# Shaping a nanobody against a DUF1653 domain

The target is a DUF1653 domain-containing protein from a Chlamydiota bacterium, possibly a single domain of it. The site considered here spans helix, strand and loop, and mixes acidic side chains with hydrophobic ones.

Target sequence: MEALETDIPIGAIYRHYKGKEYKVLTVGRHSEDLTPYVVYQGLYYCESFGNYPIWVRPLELFLSSVVIDGQEVARFTLTHPPSSANE

Starting nanobody: QVQLVESGGGLAKPGGSLRLSCVATGTILSRYNVGWYRQAPGKDRELVAEIIVKYGENYADSVKGRFTISRDDAKNAVYLQMSDLKSEDTAVYYCNIFRYSIRGGQRTAYRYWGQGTRVTVSS

Computed backbone of the complex, before any changes:
Amino acid sequence: MEALETDIPIGAIYRHYKGKEYKVLTVGRHSEDLTPYVVYQGLYYCESFGNYPIWVRPLELFLSSVVIDGQEVARFTLTHPPSSANE
Amino acid sequence: QVQLVESGGGLAKPGGSLRLSCVATGTILSRYNVGWYRQAPGKDRELVAEIIVKYGENYADSVKGRFTISRDDAKNAVYLQMSDLKSEDTAVYYCNIFRYSIRGGQRTAYRYWGQGTRVTVSS
């Protein structure tokens, strides 16, 4: 069974394990190797990269875990689902 | 059917080296994240090293600088190069491949495990 099921909810808000929040803008694929990427926006002011910076990351990395104090935790945890206006 | 077969375990002296190998059959490895876990007697299985797709490598603090994970997707193989071995590295080592799935914003990991290969580091 293919393990990648890609119903990432555009418009959802996730909290990164370091505490900042991000909104999922869209999902795309790298045109040369077809790797799915998530495009997401920081919901914070950022001196270095401009306020509300937009980031791009492979979907699998977005979904991966980190180890904190001996526990695996999600890198991003859903905090606010997308609007019910669109499926 | 997905199968993972580990090899390369055995007896090593402190300060020595071993190279573990894991060959996957029944799937295309390049579609998966890969990792090595270990379990010492009386302890829980713990992450040793993993590669998330082609971008991210994670290592347990206890092995950083000593162990290196790698993959060869053309050979459908995952490797763990172990150097500067210590007695606390004694464990059964398990190859793992996995992917994340997401539904309604929530994630789940689908994992396949090998049967394990024993590493013993004698003092």

All structures and binding effects described here were computed, and none was measured in a laboratory. Numbering runs sequentially along each chain, without an antibody scheme, and residues are the nanobody's unless assigned to the target. Each step was compared with the working design, the best so far. The starting nanobody had no reliable docking position.

## Step 1: N33D/I52V/I102F

These changes altered one position in each binding loop: Asn33 in CDR1, Ile52 in CDR2 and Ile102 in CDR3. None had established contacts. The variant ranked lower and still lacked a dependable pose, leaving no structural explanation.

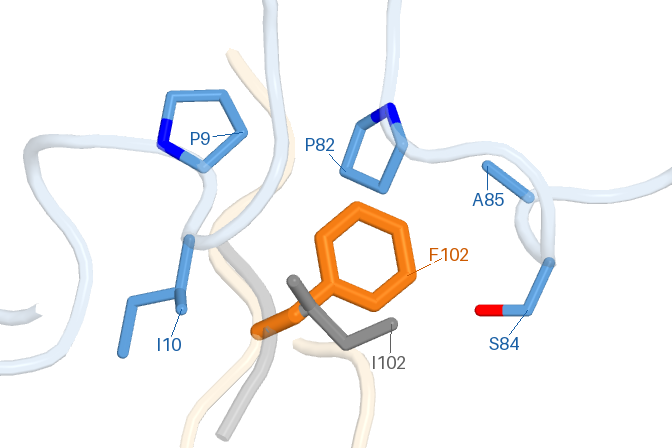
I102F near target Pro9, Ile10 and Pro82, with the old binder overlaid on the new pose (old side chain gray, new orange, target blue). The close-ups each come from a single predicted structure, whose polar contacts are dashed; a bond that most other predictions lack is treated as absent in the text.

## Step 2: Y55F/R107M

Tyr55 in CDR2 lost its hydroxyl and Arg107 in CDR3 its charge; neither had a known partner. The result was a poorer predicted binder. Its placement remained uncertain, and the starting design was kept.

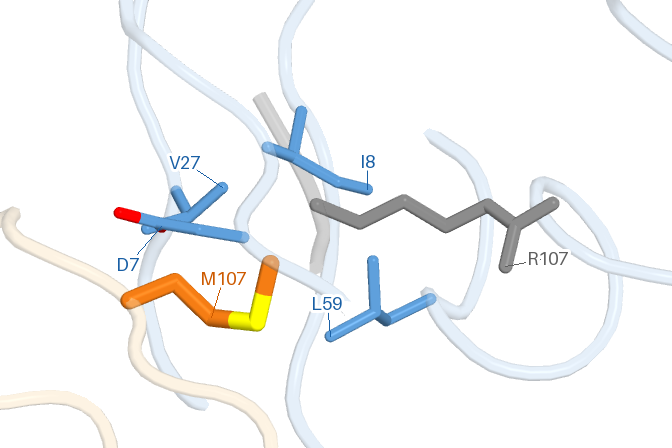
R107M near target Asp7, Ile8, Val27 and Leu59, with the old binder overlaid on the new pose.

## Step 3: I102V/G105L

In CDR3, still without defined contacts, Ile102 was shortened and Gly105 gained a side chain. The modelled interaction got stronger, and this became the working design.

A credible pose appeared. Val102 packed against target Asp7 and Leu63, and its backbone hydrogen-bonded to target Thr6 and the Asp7 backbone. Leu105 lay on target Pro9 and Leu78. Together they probably seated the loop on this largely nonpolar surface.

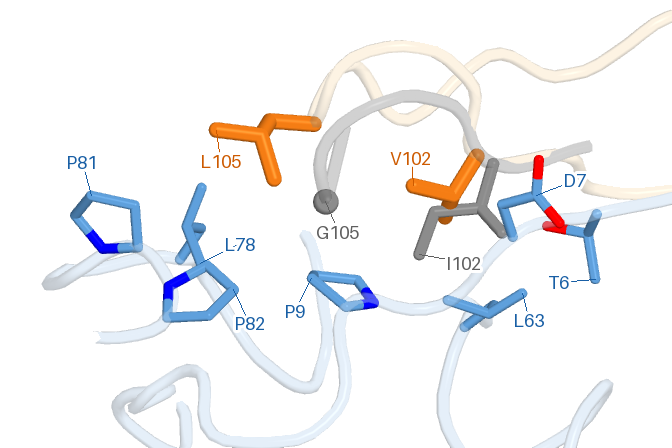
I102V/G105L among target Thr6, Asp7, Pro9, Leu63 and Leu78.

## Step 4: Y55D/G56V/Y110D

In CDR2, Tyr55 had rested on target Pro58 and Gly56 had grazed target Leu61; Tyr110 in CDR3 had packed on target Leu4. Replacing them was predicted to diminish binding. The pose became unreliable, perhaps from lost aromatic packing combined with a stiffer CDR2.

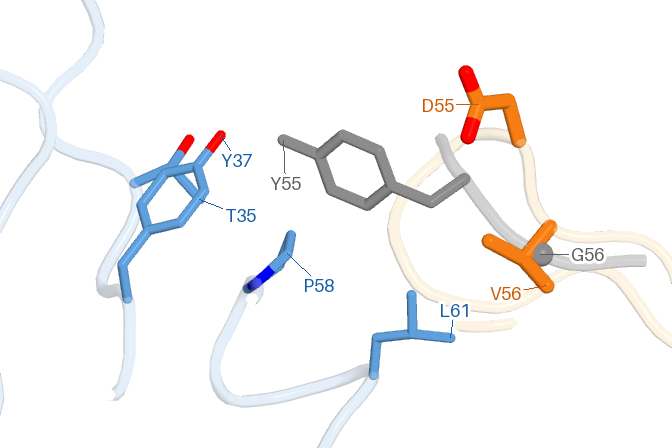
Y55D/G56V overlaid on the earlier pose, near target Pro58 and Leu61.

## Step 5: F98L/R103I/L105I

Within CDR3, Phe98 had brushed target Glu60, Arg103 had no lasting partner, and Leu105 had covered target Pro9 and Leu78. The variant ranked far lower. With no trustworthy pose, the loss could not be traced to one change.

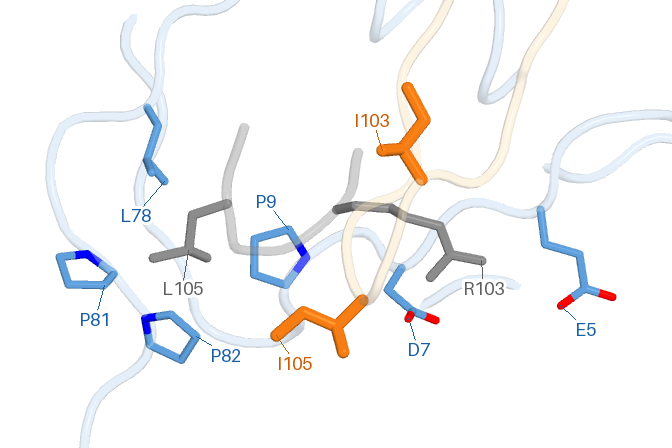
L105I/R103I overlaid on the earlier pose, near target Asp7, Pro9 and Leu78.

## Step 6: Y55D/S101G/L105Y/Y110D

The aspartates of step 4 were combined with changes at Leu105 and at Ser101, which had touched target Leu4 and hydrogen-bonded to the target Glu5 backbone. The set was predicted to be tolerated, ranking about level, and was not adopted.

Tyr105 spread across target Pro9, Leu78, Pro81 and Pro82, Asp55 met target Leu61, and Lys54 reached target Pro58. Gly101 made only glancing contact and Asp110 none that lasted. Framework contacts with target Glu72 and Val67 disappeared, so gains and losses may have cancelled.

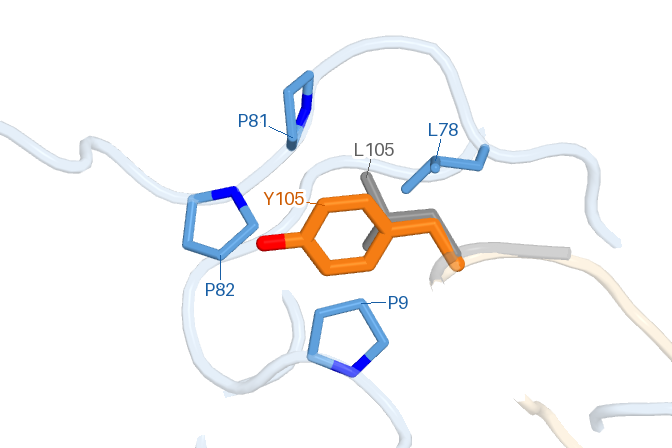
L105Y beside target Pro9, Leu78, Pro81 and Pro82.

## Step 7: G56A/L105G/A109V

Leu105, on target Pro9 and Leu78, reverted to glycine. Gly56, just touching target Leu61, and the unengaged Ala109 both grew. Predicted binding was essentially unchanged, and the working design stood.

Gly105 only skimmed the leucine's partners, Ala56 still grazed target Leu61, and Val109 found no partner. This suggested that Val102 had mattered more than Leu105 in step 3.

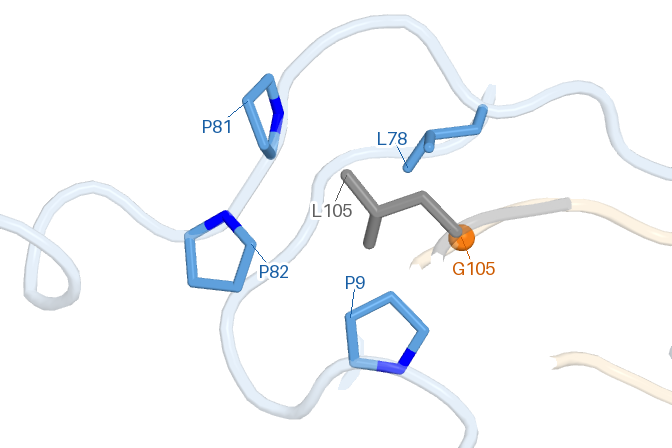
L105G beside target Pro9 and Leu78.

## Step 8: Y32F/S101H/L105I/Y110K

Tyr32 in CDR1 had brushed target Met1, Ser101 and Tyr110 had packed on target Leu4, and Leu105 on target Pro9 and Leu78. The modelled interaction got weaker, and the docking became uncertain. Ile105 had also featured in step 5, but never alone, so its role stayed unclear.

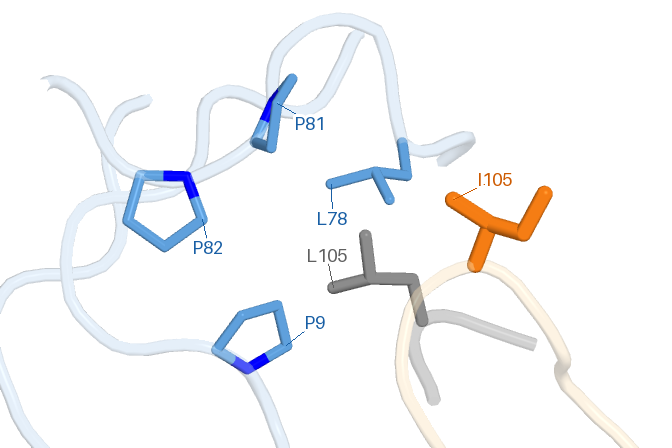
L105I near target Pro9, Leu78 and Pro81.

## Step 9: R111Q/Y112F

At the end of CDR3, Arg111 had formed a salt bridge with target Glu72, and Tyr112 had lain against target Met1. The pair of changes was predicted to be severely damaging. No reliable pose remained. Neutral glutamine cannot form a salt bridge, making it the likelier cause.

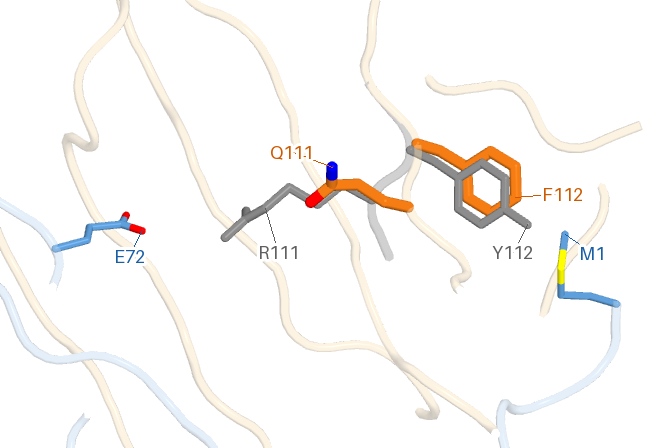
R111Q/Y112F overlaid on the earlier pose, near target Met1 and Glu72.

## Step 10: Y55R/A109V/Y110T

Tyr55 and Tyr110, packed on target Pro58 and Leu4 respectively, were replaced along with the unengaged Ala109. This was predicted to boost binding, and all three changes were carried forward.

The nanobody shifted. Arg55 packed on target Leu61, although unfavorably close to target Arg57 and Arg75, while Val109 and Thr110 made no lasting contact. Lys54 settled on target Thr35 and Pro58, whereas the framework let go of target Glu72 and Val67, and Ile52 of target Glu60. The gain may have come from the overall repositioning.

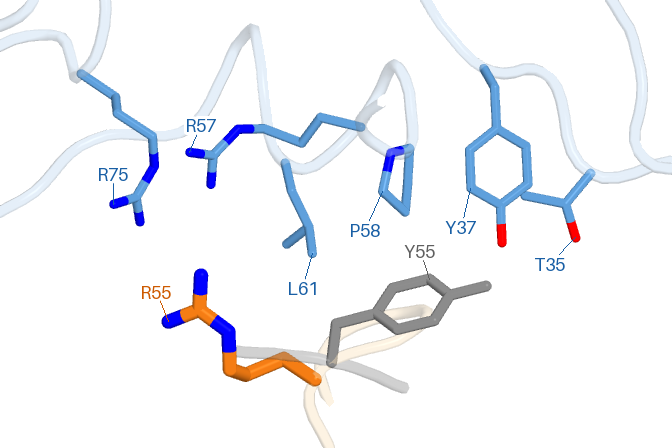
Y55R among target Arg57, Pro58, Leu61 and Arg75.

## Step 11: F98R/T108V

In CDR3, Phe98 had only brushed target Glu60, and Thr108 had no steady partner. The variant was a far better predicted binder and became the working design.

Arg98 still only grazed target Glu60, and Val108 stayed unengaged. Elsewhere, framework Tyr37 regained its hydrogen bond to target Glu72, Leu47 returned to target Val67, and Tyr100 reached target Ser65. Asn33 lost its packing on target Glu60, and Val102 its backbone bond to target Asp7. The effect was probably indirect, through loop shape or attraction to an acidic surface.

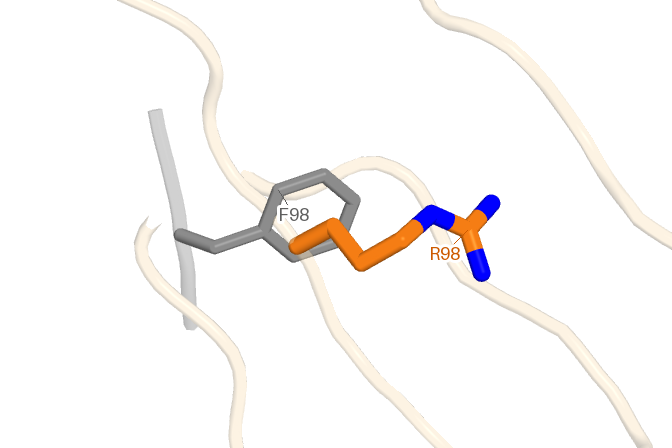
F98R, with no target residue close enough to be drawn.

## Step 12: R55A/Y100H/R107H

Arg55 had lain on target Leu61. Tyr100 had covered target Glu60, Leu63, Ser64 and Ser65, its backbone hydrogen-bonding to that glutamate. Arg107 had hydrogen-bonded to target Ser65 and the Leu63 backbone, and packed on target Ala74.

The modelled interaction got much weaker, and the pose lost definition. Histidine probably lacked the reach to replace either CDR3 side chain.

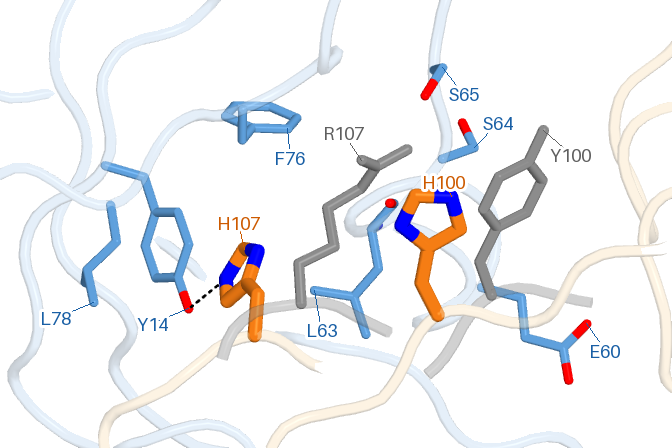
Y100H/R107H near target Glu60, Leu63, Ser64 and Ser65.

## Step 13: S101A/G104S

These CDR3 residues had made only light contact, Ser101 with target Leu63 and Gly104 with target Asp7 and Pro9. The variant ranked far lower and could not be placed reliably. Such faint contacts did not explain this, but the loop may have needed a backbone bend that glycine adopts most easily.

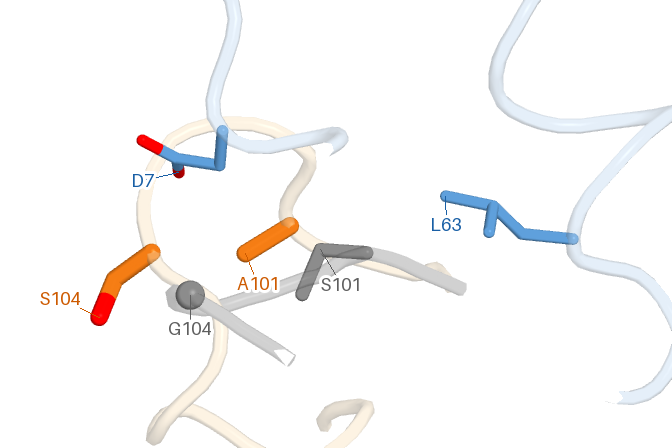
S101A/G104S overlaid on the earlier pose, near target Asp7 and Leu63.

## Step 14: V102I/R111Y

Val102 had nestled against target Asp7, Ile8 and Leu63, and Arg111 had paired with target Glu72. Replacing both was predicted to diminish binding sharply, and no dependable pose survived. Either could have been responsible: the larger Ile102 had accompanied uncertain docking at the start, and removing Arg111 had done so in step 9.

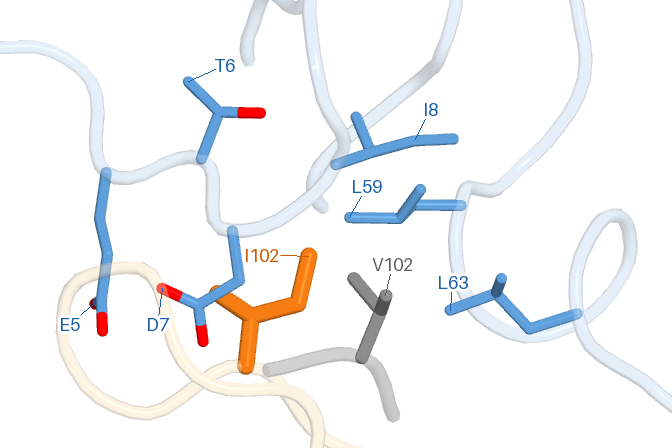
V102I overlaid on the earlier pose, near target Asp7, Ile8 and Leu63.

## Step 15: I52N/S101R/G104N

Ile52 had grazed target Leu61, Ser101 target Leu63, and Gly104 target Asp7 and Pro9. The result was a much poorer predicted binder.

Asn52 and Lys54 packed on target Leu61, which Arg55 left, also escaping the target's arginines. Arg101 reached target Thr6, Val102 recovered its backbone bond, and Asn104 had no steady partner. The contacts offered no clear cause, but Gly104 had again been replaced.

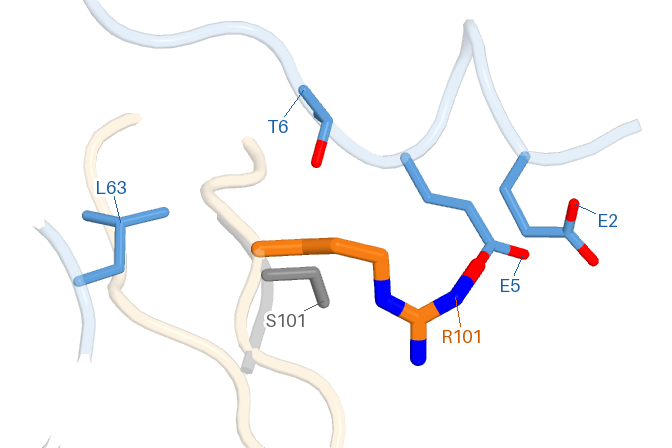
S101R near target Glu5, Thr6 and Leu63.

## Step 16: K54H/Y100T/L105M

Lys54 in CDR2 had formed a salt bridge with target Asp33 and packed on target Pro58. Tyr100 had spanned target Glu60 and Leu63 to Ser65, and Leu105 had covered target Pro9, Leu78 and Pro81. The changes were predicted to be highly damaging. The docking became uncertain, plausibly because a charge pair and a broad aromatic contact were removed together.

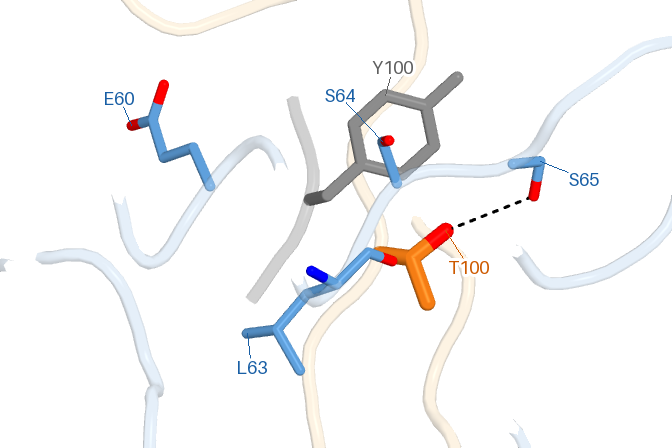
Y100T beside target Glu60, Leu63, Ser64 and Ser65.

## Step 17: I52L/G56V/S101T/Q106E

Ile52 and Ser101 had lightly touched target Leu61 and Leu63 respectively, while Gly56 and Gln106 had no steady contacts. The set was predicted to be advantageous and entered the working design.

Leu52 now packed on target Leu61, Val56 grazed it, and neighboring Val53 settled on target Pro58, Glu60 and Leu61. Arg55 withdrew from that leucine and from the target's arginines. Thr101 still only brushed target Leu63, and Glu106 had no partner. Closer hydrophobic packing by CDR2 was the likely benefit, although G56V had belonged to a losing set in step 4.

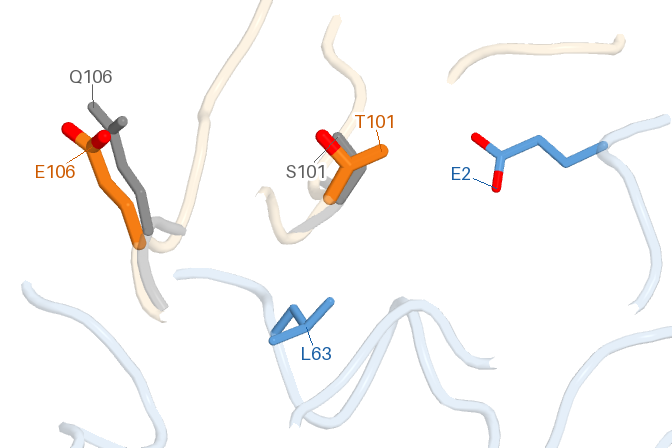
S101T/Q106E near target Glu2 and Leu63.

## Step 18: R31G/Y100F/L105F/R107L

Arg31 in CDR1 had no steady partner. Tyr100 and Arg107 had both engaged target Leu63 and Ser65, and Leu105 had lain on target Pro9, Leu78 and Pro81. The variant ranked far lower, without a reliable pose. Leucine could not reproduce the side-chain hydrogen bonds of Arg107, a plausible but unisolated cause.

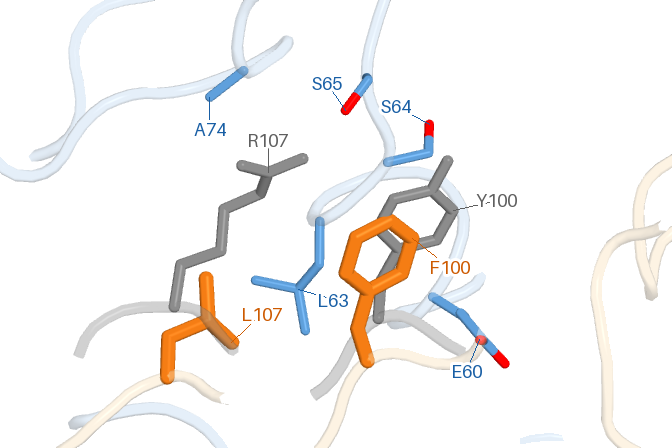
Y100F/R107L overlaid on the earlier pose, near target Glu60, Leu63, Ser65 and Ala74.

## The final design

The design from step 17 was the best overall, combining the changes from steps 3, 10, 11 and 17. It ranked far higher than the start, and its interface was predicted with confidence.

Final nanobody: QVQLVESGGGLAKPGGSLRLSCVATGTILSRYNVGWYRQAPGKDRELVAEILVKRVENYADSVKGRFTISRDDAKNAVYLQMSDLKSEDTAVYYCNIRRYTVRGLERVVTRYWGQGTRVTVSS

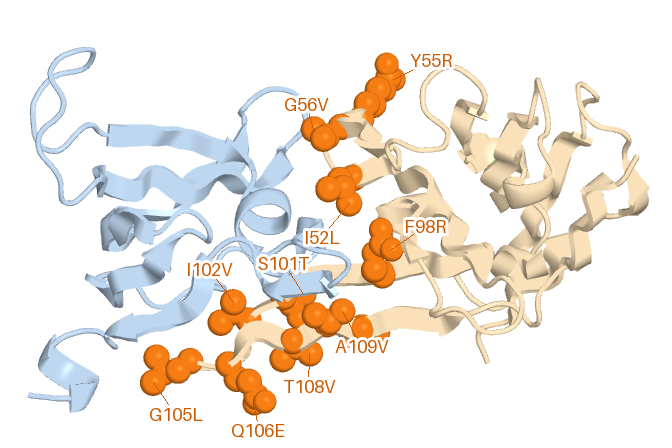
The final complex, with the target pale blue, the nanobody pale orange and the side chains that differ from the start as orange spheres.

## What the target wants from a binder

The predictions favored a CDR3 with aromatic Tyr100 across target Glu60 and Leu63 to Ser65, and compact Val102 against target Asp7, Ile8 and Leu63. Long, basic side chains suited positions 107, hydrogen-bonding to target Leu63 and Ser65, and 111, pairing with target Glu72. Leu105 covered target Pro9, Leu78 and Pro81, though tyrosine and glycine appeared tolerable there. The pair Arg98 and Val108 was favored despite little direct contact.

In CDR2, the models favored hydrophobic Leu52 and Val53 around target Leu61, and positively charged Lys54 opposite target Asp33. Asn33 hydrogen-bonded to target Glu60, while framework Tyr37 and Leu47 met target Glu72 and Val67.

The predictions argued against enlarging Val102 or replacing Tyr100, Gly104, Arg107, Arg111 or Lys54. Because every change was tested alongside others, these preferences remain inferences about individual positions.